The target is a DUF488 domain-containing protein.

Target sequence: MTDTKQHLCRVGTARIDYRGHAGQRVLNTTIKSGTGLGAVFAPTWKLVMASKQGKLSWQAYIEEYTALMRQRYADNPAAFLEALNSDELIVCCYCRDTHATTKHCHRYILVEILEKIAVHHGNGFEYIGEIHNRR

Starting minibinder sequence: QRFADLSDDEKRALIRRADANARYGPLDPAWEPGDIPFLFIPRDADGRSVYYQHRPDGTIERLSARDFFALVRRAKAQ

Predicted complex (target, then binder):
Amino acid sequence: MTDTKQHLCRVGTARIDYRGHAGQRVLNTTIKSGTGLGAVFAPTWKLVMASKQGKLSWQAYIEEYTALMRQRYADNPAAFLEALNSDELIVCCYCRDTHATTKHCHRYILVEILEKIAVHHGNGFEYIGEIHNRR
Amino acid sequence: QRFADLSDDEKRALIRRADANARYGPLDPAWEPGDIPFLFIPRDADGRSVYYQHRPDGTIERLSARDFFALVRRAKAQ
Repeated sequence: MTDTKQHLCRVGTARIDYRGHAGQRVLNTTIKSGTGLGAVFAPTWKLVMASKQGKLSWQAYIEEYTALMRQRYADNPAAFLEALNSDELIVCCYCRDTHATTKHCHRYILVEILEKIAVHHGNGFEYIGEIHNRR
Repeated sequence: QRFADLSDDEKRALIRRADANARYGPLDPAWEPGDIPFLFIPRDADGRSVYYQHRPDGTIERLSARDFFALVRRAKAQ
């Protein structure tokens, strides 16, 4: 059968003050204020506090956040698939976007996790980068 | 420099470097059961996904996201 148009979830990362527009699903993924679907992707308070207190290297943070998301996916894959069914999905957290070598924020880890899940399910996926308010 | 202009060795080195640049290191293979051995998703300098197919003749072709995921679906359907 010839190919037909397939769903493609375009994913962006942004700071928490991103406003969004029609056609975008904007998720607050912070433990402090994330709700609904966004809260599924939030780190735990334990993980945030360990990082802030300098008790956790960035590599260890990546490993712990990834393990947390793996467990949450195992418990509720439907939430992850719902996020991936968005036409445009913008995942937000507090960290300021800086040059790539200092992007220490879970939103960038989450993008790679969602991409791997998308490949697993055959769900179209494209990371479109860091998004900023235009207004 | 265009990807089509690279030698096969340079293309292979690019794939190896893209794999080595994975941000998160090796993940549990059981958690990533959908990996298609000839398809790669390195990131460009801005962190955006770039999709490649490693063809049987040793060449590497850049794909759009649409074409990449069409191949993923085809491989999963057998």

Every structure and every change in binding described here is a computational prediction, not a measurement.

The first candidate makes the swaps Leu27Ile and Ser49Leu, and in silico it underperforms the starting design, which serves as the template until something beats it. In the template, the binder's loop residue Leu27 rests against target Lys116, while Ser49, on its second strand, hydrogen-bonds to target Glu115. A leucine side chain cannot make that bond, which may help explain why the candidate has no reliable bound position.

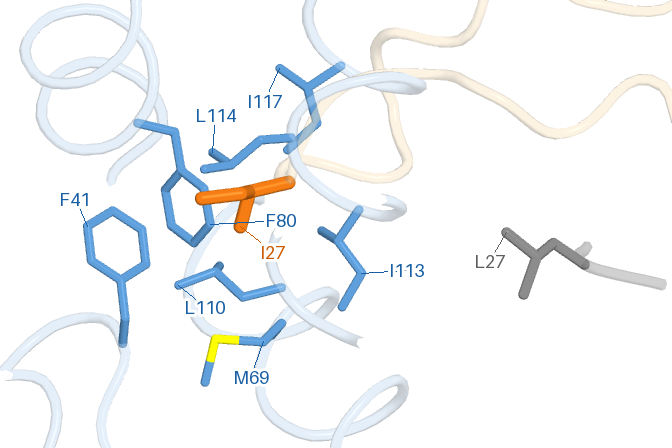
Leu27Ile is overlaid near target Met69, Ile113 and Ile117, with the old side chain gray, the new one orange and target residues blue. Dashes in these pictures mark polar contacts in a single prediction; only those that persist from model to model count as bonds in the text.

Tyr24Arg with Arg48Leu is predicted to be harmful. Binder Tyr24 normally lies against target Ile62 and Glu112, and binder Arg48 against target Ile128. One swap removes an aromatic surface and the other a long, charged side chain, but the candidate's placement is too uncertain to show which matters.

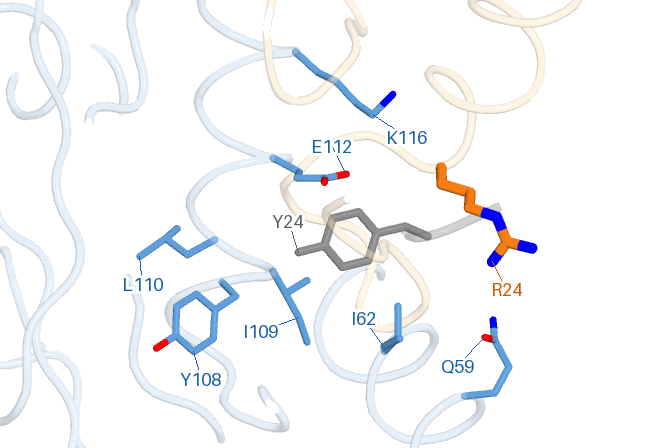
An overlay shows Tyr24Arg with target Ile62, Glu112 and Lys116.

Combining Arg23Trp, Leu27Ser, Arg43Pro and Arg66Gln gives a predicted loss, with no dependable model of the complex. A natural suspect is the swap at Arg43, which reaches from the binder's first strand to form salt bridges with target Glu112 and Glu115. Proline erases that charge and suits strands poorly, although the other swaps could contribute.

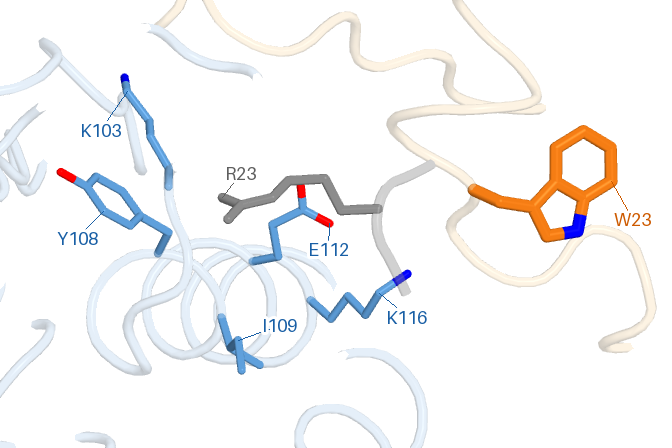
Arg23Trp is overlaid beside target Lys103, Tyr108 and Glu112.

The candidate carrying Asp19Leu and Phe69Tyr is expected to be a weaker binder. Phe69, on the binder's second helix, sits against target Ala118, Val119, Asn123, Gly124 and Phe125, whereas binder Asp19 has no steady partner on the target. The added hydroxyl or the altered loop could be responsible, and no clear binding mode emerges to separate them.

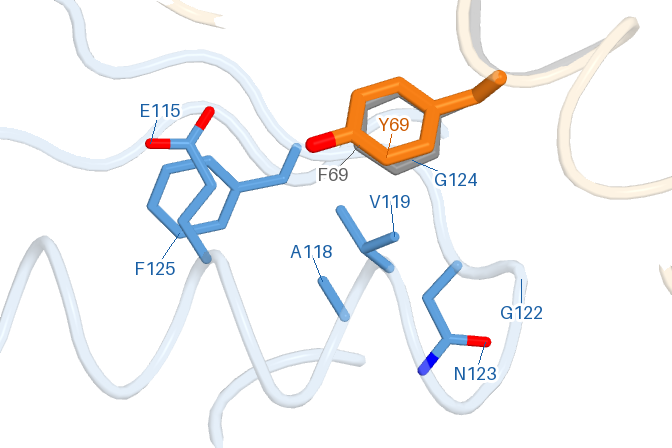
Phe69Tyr appears among target Ala118, Val119 and Phe125.

Ser49His, Ala65Val, Phe69Met and Ala70Glu together underperform in silico. They replace the serine that bonds to target Glu115, enlarge the alanine against target Glu126, remove the ring beside target Val119 and add a negative charge. Any of these might disturb the fit, and the candidate cannot be placed with confidence.

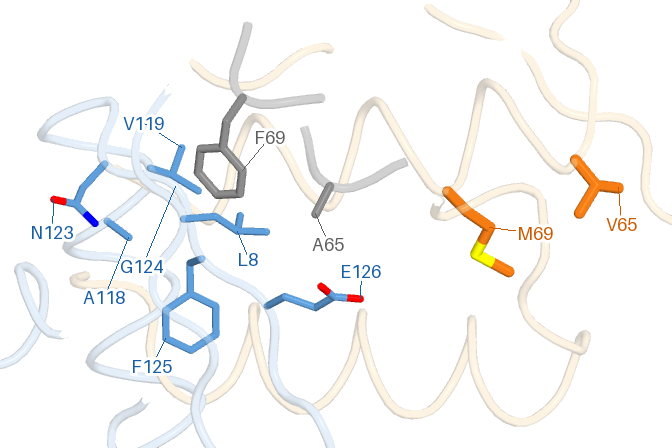
Phe69Met and Ala65Val are overlaid near target Val119, Phe125 and Glu126.

Arg23Lys, Ala45Pro, Ala70Pro and Lys76Arg are predicted to be harmless as a set, but bring no gain and are not kept. Binder Lys76 leans on target His120 and bonds to its backbone; arginine bonds to the backbones of target Val119 and His120, suggesting that either long donor can serve. Binder Pro70 picks up target Gln6, and binder Trp31 picks up target Lys116. Perhaps offsetting this, binder Tyr51 loses its bond to the backbone of target Phe125, and binder Phe69 loses touch with target Ala118 and Asn123.

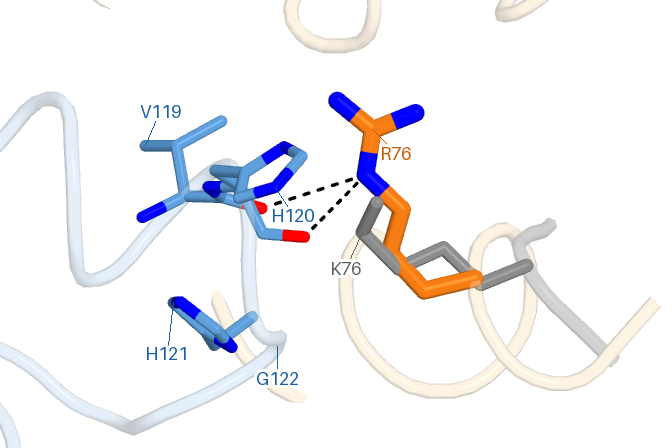
Lys76Arg is shown with target Val119, His120 and His121.

Pairing Arg48Leu with Ala65Tyr brings a predicted loss. Binder Ala65 already touches target Glu126, so a tyrosine may be too large there, while leucine may not reproduce the arginine's contact with target Ile128. Without a trustworthy bound structure, both ideas remain guesses.

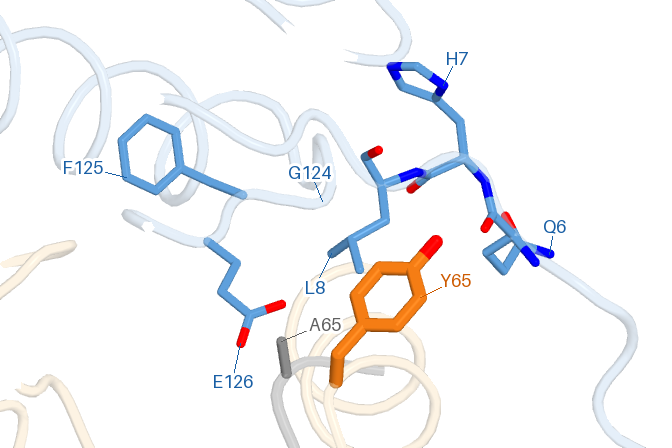
An overlay places Ala65Tyr near target Gln6, Leu8 and Glu126.

With Pro33Leu, Ser49Ile, Phe69Tyr and Lys76Gln, the binder is expected to be weaker, and its position on the target is unresolved. In the template, Pro33 and Lys76 both touch target His120. The swaps alter those partners and again remove the serine hydroxyl that bonds to target Glu115, leaving several plausible causes.

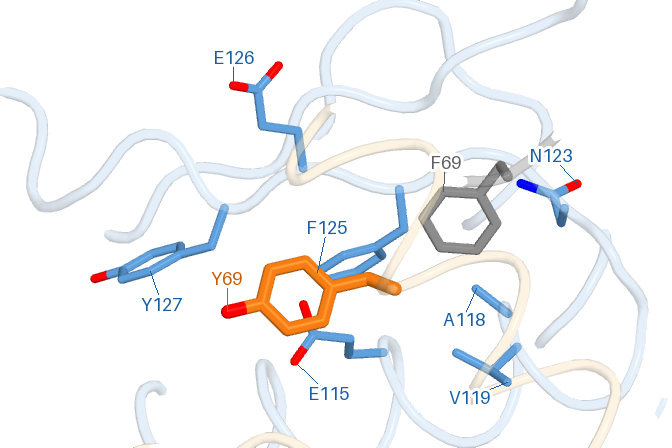
Phe69Tyr is overlaid among target Ala118, Val119 and Phe125.

Val72Glu and Arg73Gln, neighbors on the second helix, are predicted to be harmful. Binder Arg73 hydrogen-bonds to target Gln6 and to the backbones of target His7 and Gly122, a spread that the shorter glutamine may not reach. Val72Glu also puts a charge near the nonpolar target Val119. No convincing complex is modelled.

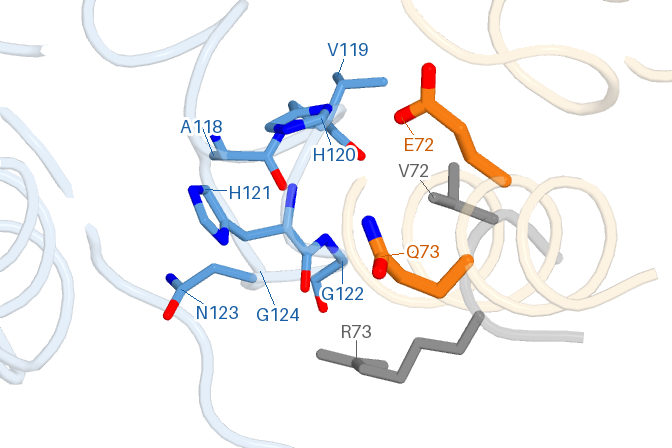
Arg73Gln and Val72Glu are overlaid beside target Val119 and Gly122.

Pro33Ile with Phe69Tyr performs about level with the template in silico and is not carried forward. Binder position 33 trades target His120 for Val119, and Tyr69 keeps the same neighbors as phenylalanine. Tyrosine therefore seems tolerable, at least in this pairing, which shifts suspicion in its earlier candidates toward the accompanying swaps.

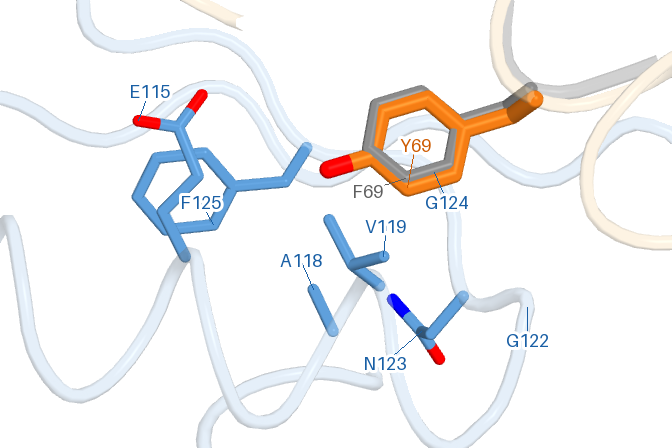
Phe69Tyr is drawn with target Ala118, Val119, Asn123, Gly124 and Phe125.

The set Glu32Tyr, Arg43Tyr, Arg48Val and Ala70Asn underperforms in silico and finds no clear docking position. Tyrosine cannot replace the salt bridges from binder Arg43 to target Glu112 and Glu115, so lost charge pairing is a reasonable explanation. The side chains touching target Lys116 and Ile128 change too, however.

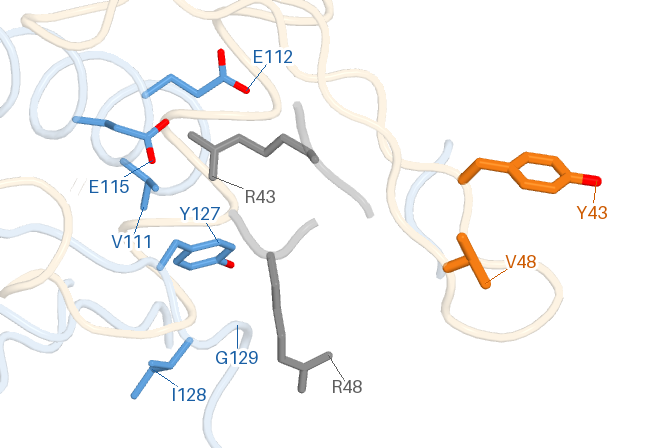
An overlay shows Arg43Tyr and Arg48Val with target Glu112, Glu115 and Ile128.

Arg23Tyr plus Ala65Leu is expected to make a weaker binder. Binder Arg23 has no lasting target contact, whereas binder Ala65 sits against target Glu126. Valine, tyrosine and leucine at position 65 have now all appeared in candidates that cannot be reliably placed. This suggests limited room, though none is tested alone.

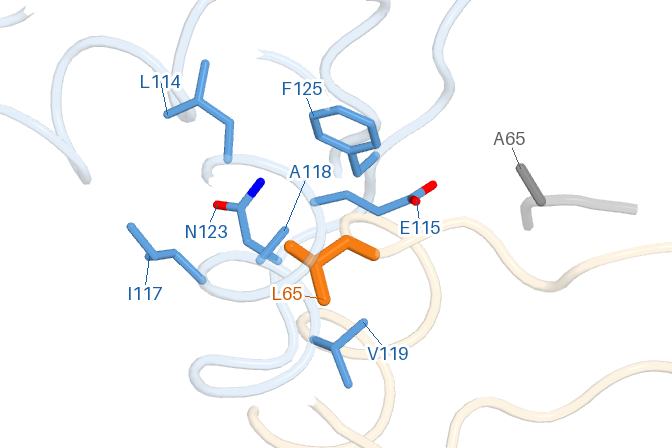
Ala65Leu is overlaid near target Ala118, Asn123 and Phe125.

Arg12Asp and Phe38Glu outperform the template in silico, and this candidate becomes the new template. Neither position, in the first helix and a loop respectively, steadily touches the target before or after, so direct contacts do not explain the gain. Elsewhere, binder Leu27 moves from target Lys116 to Ile117, and binder Trp31 gains target His120 while losing Arg70 and Ile113. An indirect effect of charge or loop shape is possible.

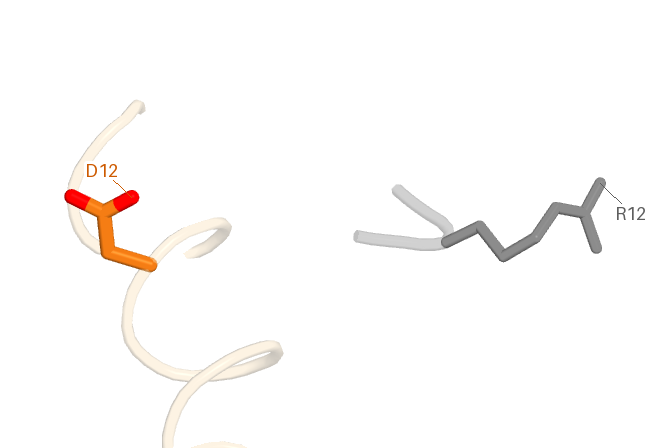
Arg12Asp is shown in an overlay, with no target residue near enough to draw.

Asp46Ser with Phe69Val produces a large predicted loss and no credible bound arrangement. Binder Asp46 bonds to target Lys103 through its backbone, which serine could in principle also do. The likelier cause is that valine is too short to cover the patch around target Val119 and Phe125, but the swaps are not separated.

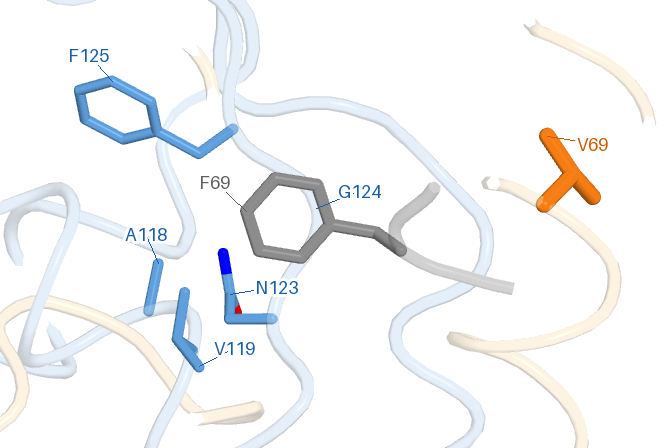
Phe69Val is overlaid against target Ala118, Val119 and Phe125.

Gly25Val, Glu32Pro, Gly34Pro and Pro42Ala give a large predicted gain, and all enter the template. Binder position 32 gives up a salt bridge with target Lys116; as proline, it lies against target His120 and hydrogen-bonds to it through the backbone. Binder Pro34 meets target Val119, where glycine had no steady contact. Binder Val25 only grazes target Lys116, and binder Ala42 has no stable partner.

Nearby, binder Pro26 switches its backbone bond from target Arg70 to Lys116. Binder Leu27 leaves target Arg70 and Ile117, while binder Asp28 forms a salt bridge with that arginine and binder Ala30 settles against it. Proline restricts backbone motion and offers a nonpolar ring, so the loop may now be held in a better-fitting shape, although no single swap can take the credit.

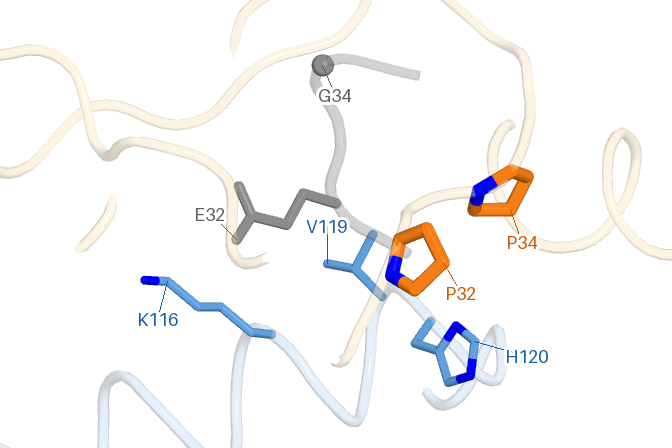
Glu32Pro and Gly34Pro appear with target Lys116, Val119 and His120.

Tyr51Phe and Arg73Gly are predicted to be very harmful. Phenylalanine lacks the hydroxyl with which binder Tyr51 can bond to target Glu115 and the backbone of target Phe125. Glycine likewise gives up the bonds from binder Arg73 to target Gln6 and the backbone of target Gly122. Both new residues only brush the target, and the binder shifts, losing contacts from its Pro26, Ile41 and Arg43 to target Lys116, Glu115 and Glu112, respectively. The removed hydrogen bonds probably help align the wider interface.

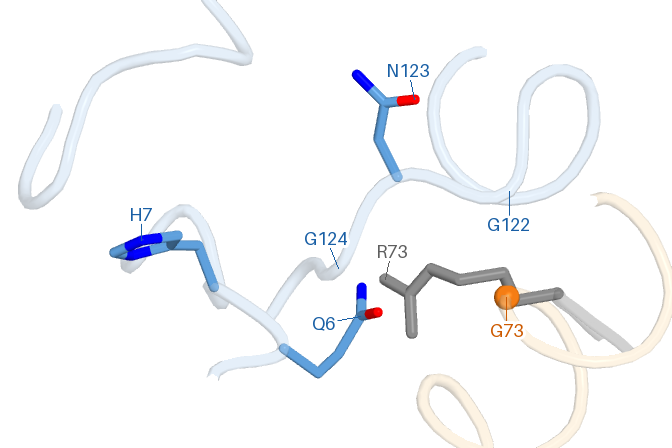
Arg73Gly is shown beside target Gln6, His7 and Gly122.

The candidate with Pro26Glu, Pro34Gly, Asp46Glu and His54Leu underperforms by a wide margin in silico. Binder position 26 loses its backbone bond to target Lys116, position 34 loses target Val119, and binder Arg48 no longer bonds to the backbone of target Ile128. Binder positions 46 and 54 have little or no target contact either way. The result fits the idea that the prolines organize the loop, without isolating them.

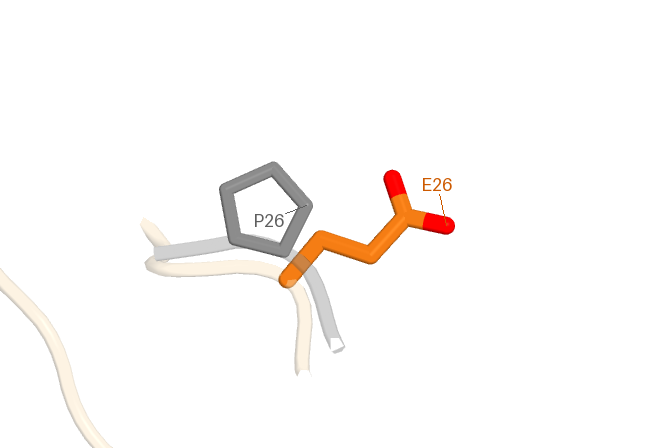
Pro26Glu is shown with no target residue close enough to include.

Ile41Thr with Arg43Gln is expected to give a much weaker binder, whose placement becomes uncertain. In the template, Ile41 presses against target Glu115, and Arg43 pairs with target Glu112 and Glu115. Threonine offers less nonpolar surface, and glutamine carries no charge, so both plausibly loosen the first strand's hold on this acidic patch.

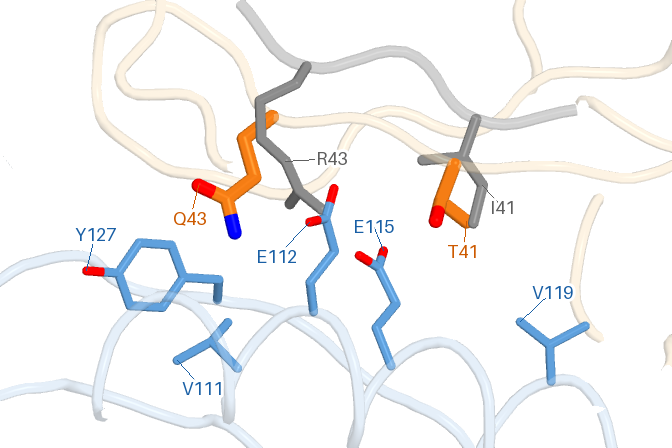
Arg43Gln and Ile41Thr are drawn with target Glu112, Glu115 and Val119.

The best design overall carries Arg12Asp, Gly25Val, Glu32Pro, Gly34Pro, Phe38Glu and Pro42Ala, and it far outperforms the starting design in silico.

Final sequence: QRFADLSDDEKDALIRRADANARYVPLDPAWPPPDIPELFIARDADGRSVYYQHRPDGTIERLSARDFFALVRRAKAQ

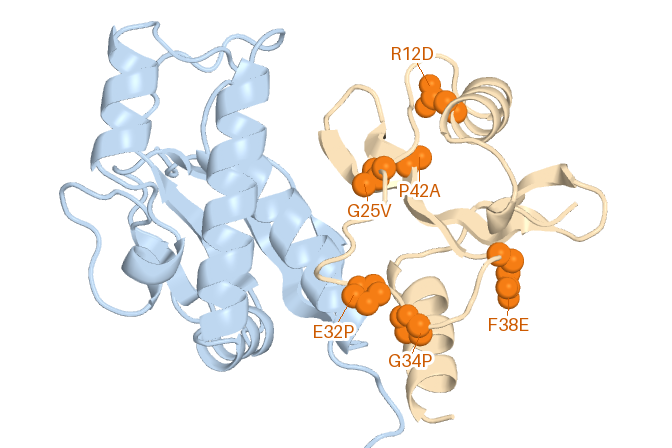
The whole final complex shows the target in pale blue and the binder in pale orange, with side chains that differ from the start as orange spheres.

Since swaps always come in groups, what this target wants at any one position is an inference. At target Glu112 and Glu115, the predictions favor a binder with positively charged Arg43, nonpolar Ile41 and hydroxyls at Ser49 and Tyr51. Over the patch around target Val119 and Phe125, they favor an aromatic ring at binder position 69, either phenylalanine or apparently tyrosine, with a small residue at position 65. Long hydrogen-bond donors suit the target backbone near His120 and Gly122: arginine at binder position 73, and lysine or arginine at 76.

The predictions also favor a proline-rich binder loop, with Pro26, Pro32 and Pro34 meeting target Lys116, His120 and Val119, respectively. Within that loop, Asp28 pairs with target Arg70, and the broad ring of Trp31 spans target residues including Tyr73, Ile113 and Ile117. Changes to avoid in the binder, on this computed evidence, are neutralizing Arg43, removing the hydroxyls facing target Glu115, shortening Arg73, enlarging Ala65, losing the ring at position 69 and replacing Pro26 and Pro34 with flexible residues.